# Designing a minibinder against ATP synthase subunit F: a review of the variants

The target, ATP synthase subunit F from a Candidate phyla bacterium (possibly one domain of it), offers a mixed surface. Greasy strands and proline-rich loops lie beside a helix whose nonpolar face is edged with arginine and lysine. A binder must cover the greasy part closely without stranding charge there, and still find partners for the basic rim. The binder is a 91-residue helical minibinder.

Target sequence: MSGRALAIVGKRSTVMPFLATGARVVYVRKGECVKTVEDLIEDGMKIIFFTEEFIDELSEILLKYRTQTLPCLIPIPSGRGKTRIAIERIRGVIKKAVGADIFLEER

Starting binder sequence: SFIKKLKDVLQLLIILVDIIFEDEDNEEEEQEFLIKIVMLAAALLNGDDDSEEVKKAKKKLKKILKKLKKMAKDADDDEKEMIKASIKILQ

Predicted starting complex, target first:
Amino acid sequence: MSGRALAIVGKRSTVMPFLATGARVVYVRKGECVKTVEDLIEDGMKIIFFTEEFIDELSEILLKYRTQTLPCLIPIPSGRGKTRIAIERIRGVIKKAVGADIFLEER
Amino acid sequence: SFIKKLKDVLQLLIILVDIIFEDEDNEEEEQEFLIKIVMLAAALLNGDDDSEEVKKAKKKLKKILKKLKKMAKDADDDEKEMIKASIKILQ
Repeated sequence: MSGRALAIVGKRSTVMPFLATGARVVYVRKGECVKTVEDLIEDGMKIIFFTEEFIDELSEILLKYRTQTLPCLIPIPSGRGKTRIAIERIRGVIKKAVGADIFLEER
Repeated sequence: SFIKKLKDVLQLLIILVDIIFEDEDNEEEEQEFLIKIVMLAAALLNGDDDSEEVKKAKKKLKKILKKLKKMAKDADDDEKEMIKASIKILQ
């Protein structure tokens, strides 16, 4: 019952420390993430964090829910992050919040 | 809506942590911040806006932002500009 709104999905070694948050932590291996996330969405999860190594596997789900407020599918770092990708993501978030890209949108 | 706002805040915080800890060998400190961000999300989703739990979560958010702002002073010029803009939005 608790943790119905918030889930964290990823490899056991990466996501196990997040048990301390009280969120629903679900361990997955490569190839298991799509079904797990679909099941969590069907269960009514509002926010689903997933470790970023699963981004490619989840690409169709991410595209499907891109324009919807719920569910929120949020990648979290699982090791050495990709700085350039993080910078592009932050520009997108800033653009939404301020209504304009203050760092000049090239595309 | 409240959930859309929360999504934007959480994404921004996670990205800030990723940027700030990019060059450091301290994965443990990065993990601590990520755990605090997820705890913040859990508290805000489960609490009423006026609850003691939500008030405590908002105080923790301010502490997280203060620490990230301090760490950003040591960042590269391009990163500083993005971090400064992000903190302004979160305030």

In the starting model, binder helix 1 ran between the target's strands and its helix: L6 met I47, L10 met I74, and L12 and I15 met I90. Binder helix 2 covered another patch, with V38 against I8, F18, T21 and F49. Helix 4 added M82 and I89 along the target's helix. Structures and binding effects alike were computed; nothing here was measured in a laboratory.

## 1. I to M at position 35, V to L at position 38

Both substitutions fell on binder helix 2. I35 touched target P17 and F18, while V38 sat among I8, F18, T21 and F49.

Once both changes were made, the binder was predicted to grip the target far more loosely than the working design did. The model no longer placed the binder with confidence, so there were no new contacts to read. One inference is that the longer, more flexible side chains fitted this patch poorly, though the pair cannot be separated. The starting design stayed in place.

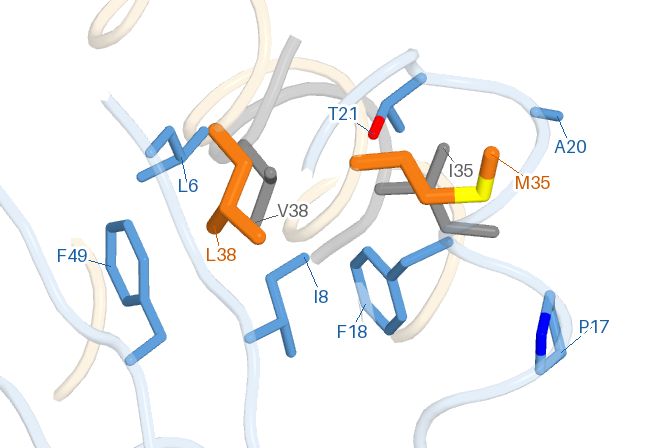
I to M at position 35 and V to L at position 38, near target L6, I8, P17, F18, A20, T21 and F49 (old side chains gray, new ones orange, target residues blue). These views use one predicted model apiece and draw its polar contacts as dashes; the description keeps to bonds found in a majority of the models.

## 2. I to F at position 19, V to A at position 38

I19, on helix 1, lay against target A86 and I90. V38 was again the helix 2 valine facing I8, F18, T21 and F49.

The double mutant was expected to bind the target far less avidly than the working design. Again the modelled pose was too uncertain to show what either new residue did. Phenylalanine is much larger than isoleucine and alanine smaller than valine, so a poorer fit at either site is plausible. Neither change was kept.

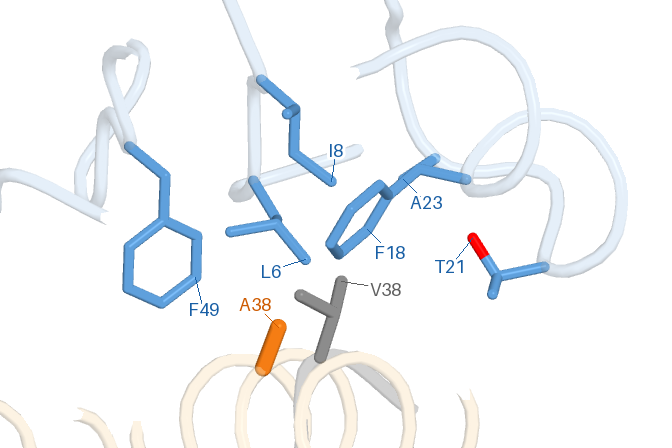
V to A at position 38, near target L6, I8, F18, T21, A23 and F49.

## 3. S to P at position 51

S51 sat at the start of binder helix 3, away from the target, with no steady contact to it.

Predicted binding of the binder to the target, given this substitution, rose plainly. P51 did not touch the target either, and elsewhere M82 let go of target F103. The interface therefore does not explain the gain. Proline is rigid and often tolerated in a helix's first turn, so a steadier binder fold is a possible, indirect cause. P51 was carried forward.

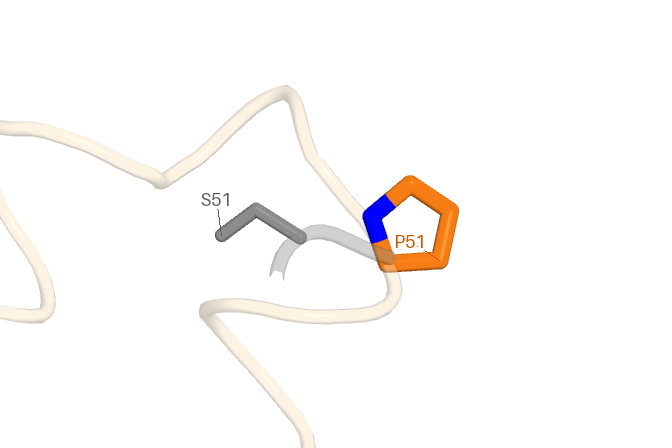
S to P at position 51, with the old binder laid onto the new pose; no target residue is close enough to be drawn.

## 4. I to N at position 35, I to L at position 89

In the working design I35 touched target P17, F18 and T21. On helix 4, I89 rested against I94 and A97.

Together, the two substitutions were predicted to strengthen binding to the target, again plainly. N35 kept only T21, and L89 made just light contact with V98. Nearby, Q31 reached F18 and V38 reached L6, while L45 lost L6. Direct contacts at the changed positions shrank, so they do not account for the improvement. Both substitutions joined the working design, with no way to divide the credit.

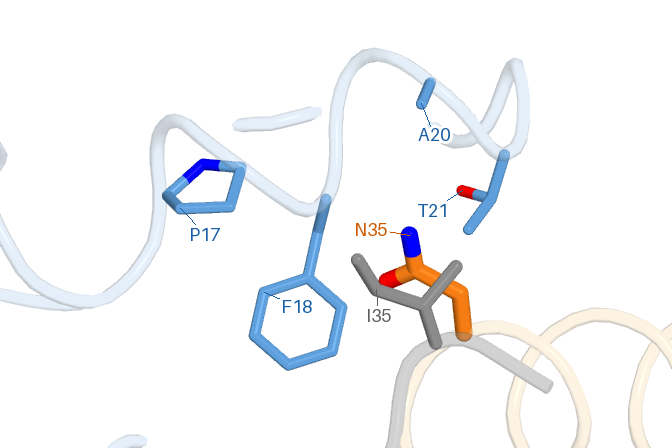
I to N at position 35, near target P17, F18, A20 and T21.

## 5. L to D at position 12, A to I at position 41

L12, on helix 1, brushed target I90. A41, on helix 2, packed against F49.

For the variant with D12 and I41, predicted affinity decreased greatly relative to the working design. No trustworthy pose remained to show new contacts. Aspartate carries a charge that a nonpolar neighbour such as I90 cannot satisfy, which probably hurt, but the larger residue at position 41 may have contributed. The working design was unchanged.

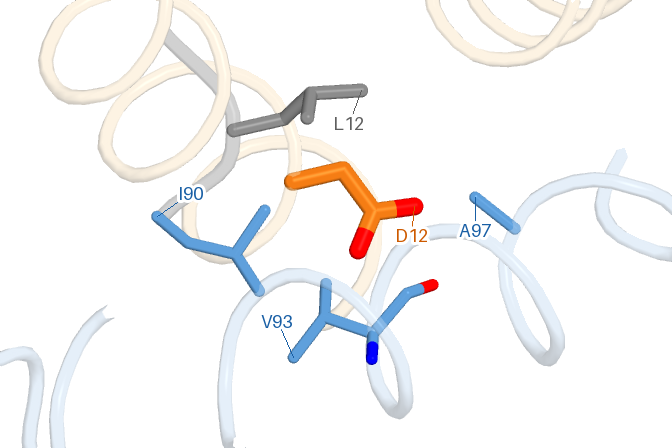
L to D at position 12, near target I90, V93 and A97.

## 6. E to Y at position 22, N to F at position 46

E22, near the end of helix 1, lay against target K82. N46, at the end of helix 2, had no steady partner on the target.

In comparison to the working design, the binder carrying both substitutions showed a predicted loss of affinity for the target. Yet Y22 still lay against K82, and F46 gained contact with M1. The contacts give no reason for the decline, a reminder that added aromatic surface does not guarantee better predicted binding. Neither aromatic was retained.

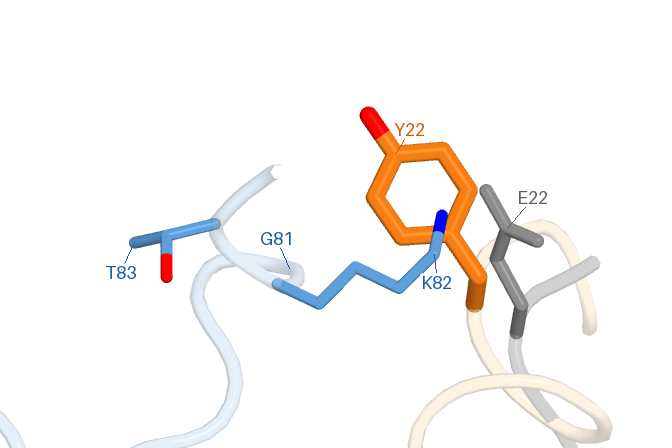
E to Y at position 22, near target G81, K82 and T83.

## 7. E to T at position 22, A to W at position 41

The same glutamate was exchanged, still beside target K82, along with the alanine that packed against F49.

Once these changes were made, the binder was predicted to hold the target much more loosely than the working design did. T22 only grazed T83. W41 spread over I47, F49 and I74, while the binder's own L6 lost I47. Tryptophan's bulk may have disturbed the neighbouring fit, though position 22 changed too. E22 and A41 remained.

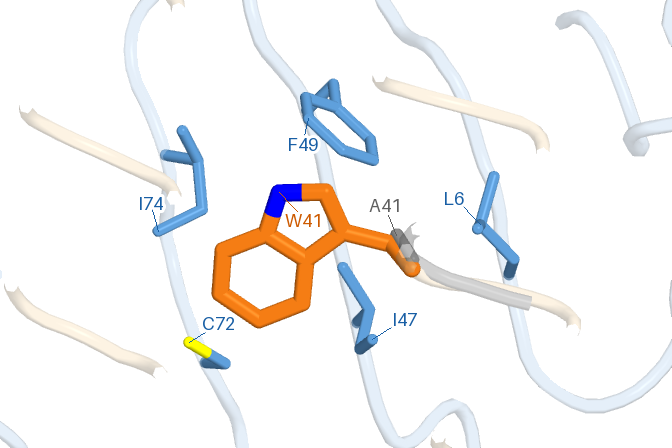
A to W at position 41, near target L6, I47, F49, C72 and I74.

## 8. I to V at position 19, E to S at position 22, L to I at position 45

I19 touched target I90, and E22 touched K82. L45, late in helix 2, packed against A5, K46 and I47.

The triple mutant was expected to bind the target more avidly than the working design, by a plain margin. V19 met A86 and I90, S22 lightly touched R80 and T83, and I45 covered K46, I47 and L70. D18 also gained A86. Valine and isoleucine kept nonpolar surface against nonpolar neighbours, which fits the result without singling out a cause. All three substitutions were adopted.

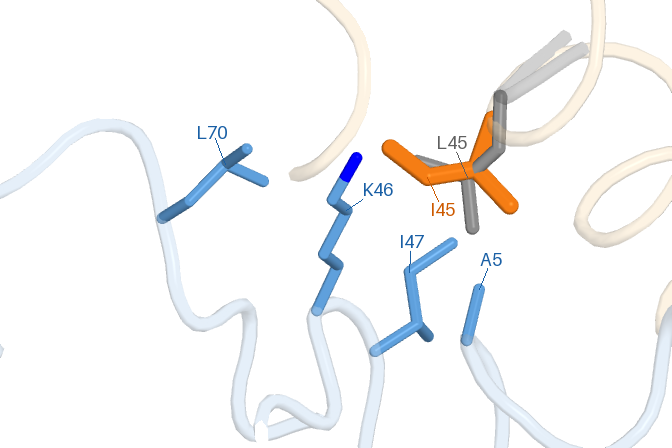
L to I at position 45, near target A5, K46, I47 and L70.

## 9. M to Y at position 39, I to W at position 45

M39, on helix 2, packed against target T21. The newly adopted I45 covered K46, I47 and L70.

Predicted binding to the target, given both substitutions, dropped. Y39 kept T21 and gained a hydrogen bond to the backbone of A20, while W45 met A5, K46 and L70 but no longer I47. M82 gained R91, and D18 lost A86. The new hydrogen bond evidently did not make up the difference; tryptophan may have been too large for this site. M39 and I45 stayed.

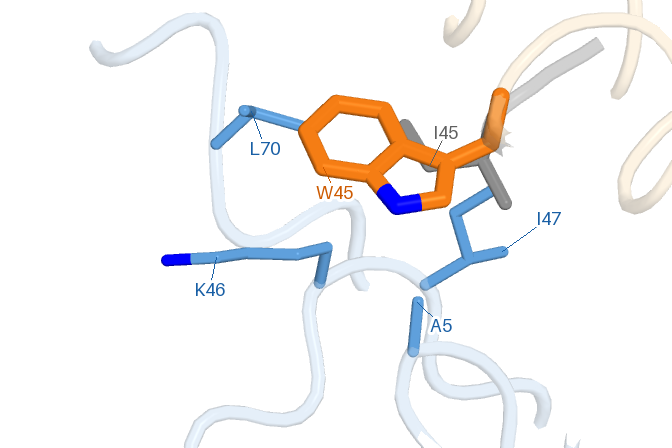
I to W at position 45, near target A5, K46, I47 and L70.

## 10. I to T at position 45, A to E at position 85

I45 still covered target K46, I47 and L70. A85, on helix 4, lay lightly against I94.

The paired substitutions were predicted to weaken binding to the target. T45 held K46 and I47 but gave up L70, and E85 touched I94 as lightly as alanine had. Threonine is more polar than isoleucine and offers less greasy surface, a likely part of the loss, though the new charge at position 85 cannot be excluded. The working design kept I45 and A85.

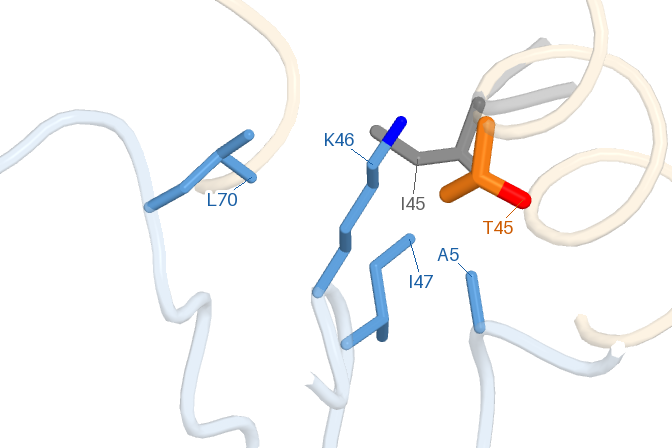
I to T at position 45, near target A5, K46, I47 and L70.

## 11. L to M at position 6, N to E at position 26, V to A at position 38

L6 packed against target I47, and N26, in a loop, brushed R80. V38 now contacted L6, I8, F18, T21 and F49 on the target.

For this triple variant, predicted affinity decreased relative to the working design. M6 kept I47 and added C72, E26 lost steady contact, and A38 retained only F18. D18 also lost A86, and L89 lost A97. Alanine's smaller side chain probably left the patch under-filled, but the other substitutions leave that unproven. None was kept.

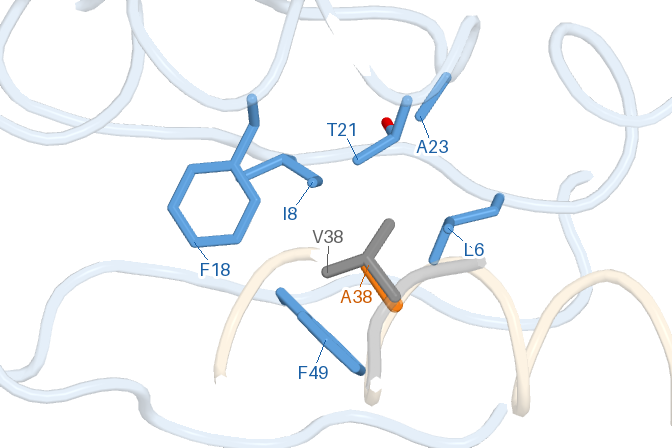
V to A at position 38, near target L6, I8, F18, T21, A23 and F49.

## 12. I to Y at position 15, E to R at position 27

I15, on helix 1, packed against target A86, R89 and I90. E27, on helix 2, formed a salt bridge with R80.

In comparison to the working design, the binder carrying both substitutions showed essentially no predicted change in affinity for the target. Y15 kept only I90, R27 placed like charge near R80, and Q11 lost I74. Those changes look unfavorable, so the contacts do not explain the level result. The working design was left as it was.

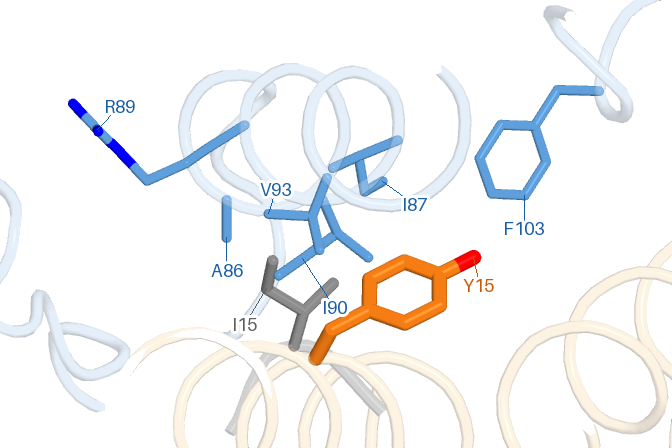
I to Y at position 15, near target A86, I87, R89, I90, V93 and F103.

## 13. Q to N at position 11, L to R at position 16

Both residues sat on helix 1. Q11 packed against target I74, and L16 lightly touched I90.

Once the two were exchanged, the binder was predicted to grip the target far more loosely than the working design did. N11 only skimmed I74, P75 and V93, and R16 found no steady partner. Along the same helix, L6 lost I47, D8 lost its salt bridge with K96, and L12 lost V93. Asparagine's shorter reach and arginine's charge are both plausible culprits. Q11 and L16 were retained.

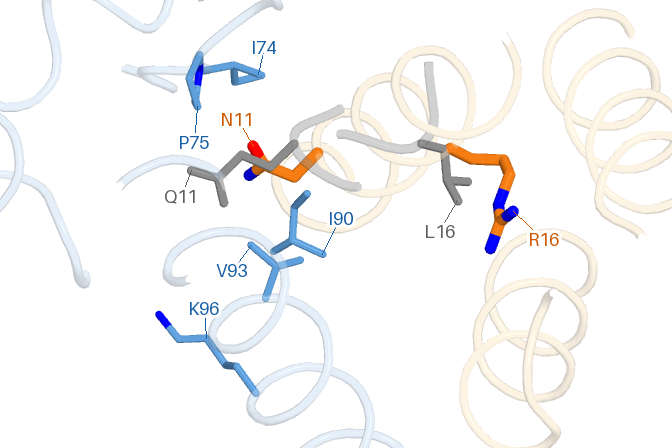
Q to N at position 11 and L to R at position 16, near target I74, P75, I90, V93 and K96.

## 14. V to A at position 19, E to R at position 27, E to D at position 79

V19 packed against target A86 and I90, E27 paired with R80, and E79, on helix 4, brushed T83 and I87.

The triple mutant was expected to bind the target about as well as the working design. A19 made only light contacts with T83, A86, I87 and I90, and R27 had no steady partner. D79 formed a salt bridge with R84 and packed against I87. M82 gained R91, while V38 lost L6. The new charge pair may have offset losses elsewhere. Nothing was carried forward.

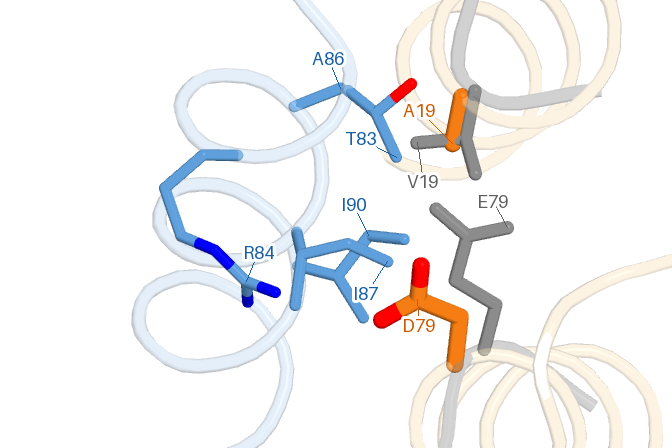
V to A at position 19 and E to D at position 79, near target T83, R84, A86, I87 and I90.

## 15. M to E at position 82, S to A at position 86

Both residues were on helix 4. M82 packed against target I87 and I90, and S86 lightly touched I90 and I94.

Predicted binding to the target, given these substitutions, stayed about level. E82 exchanged its greasy contacts for a salt bridge with R91, and A86 packed against I94. Q11 lost I74, and D18 lost A86. Opposite charge near R91 plausibly compensated for the lost nonpolar contact. M82 and S86 remained.

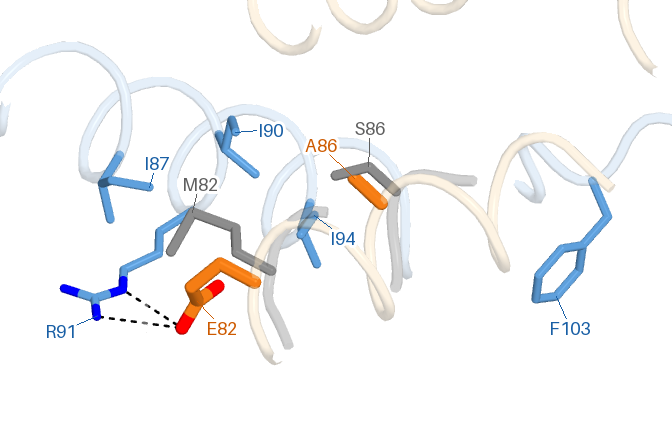
M to E at position 82 and S to A at position 86, near target I87, I90, R91, I94 and F103.

## 16. K to R at position 7, E to A at position 79

K7, on helix 1, lightly touched target R66, C72 and L73. E79 lightly touched T83 and I87.

The two substitutions together were predicted to strengthen binding to the target, plainly. R7 hydrogen-bonded to the backbone of Q68 and P71 and packed against C72, while A79 had no steady contact. D78 gained a salt bridge with R91, and M82 gained I94; I15 lost R89, and D18 and V19 lost A86. Arginine's added hydrogen bonds offer a likely reason, though removing E79 may also have helped. Both substitutions were kept.

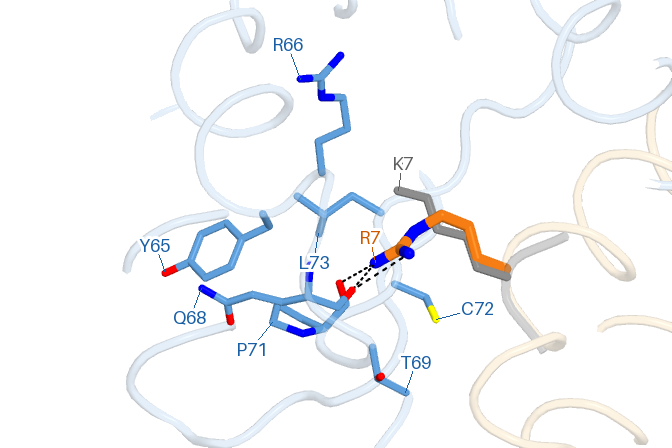
K to R at position 7, near target Y65, R66, Q68, T69, P71, C72 and L73.

## The final design

That last variant was the best overall, and its predicted binding was far stronger than the starting design's. It combined R7, V19, S22, N35, I45, P51, A79 and L89.

Final binder sequence: SFIKKLRDVLQLLIILVDVIFSDEDNEEEEQEFLNKIVMLAAALINGDDDPEEVKKAKKKLKKILKKLKKMAKDADDDAKEMIKASIKLLQ

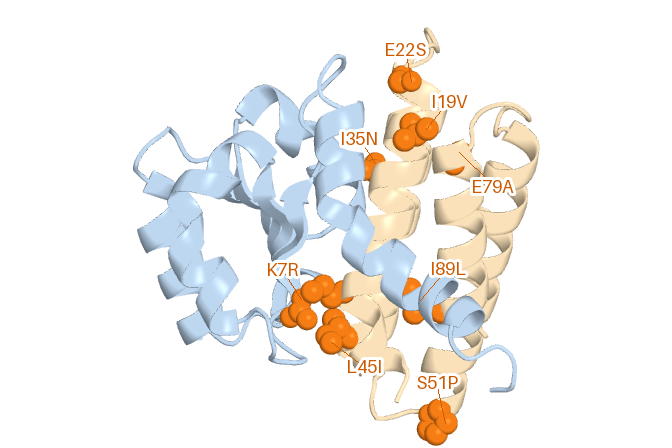
The whole final complex, with the target pale blue, the binder pale orange, and side chains that differ from the start shown as orange spheres.

## What this target wants from a binder

The predictions favor a mostly nonpolar helix 1, with L6, L10, L12 and I15 facing the target's strands and its I90 helix. Charge at position 12 or 16 accompanied severe predicted losses, though never as a lone substitution. Position 7 appears to suit arginine, which can reach the loop backbone at Q68 and P71.

On helix 2, the safest choice is V38: leucine and alanine both appeared only in weaker variants, always with other changes. A41 should probably stay small, since isoleucine and tryptophan each coincided with large losses. Position 45 favors isoleucine over tryptophan or threonine. Position 35 tolerated asparagine, so not every site beside greasy residues needs a greasy side chain.

The basic rim favors acids placed within reach: D8 near K96 and D78 near R91. Not every such pair seems essential, because variants that lost the one between E27 and R80 held level. The predictions favor close nonpolar packing at the center and charge at the edge, and they warn against adding bulk merely to gain contact.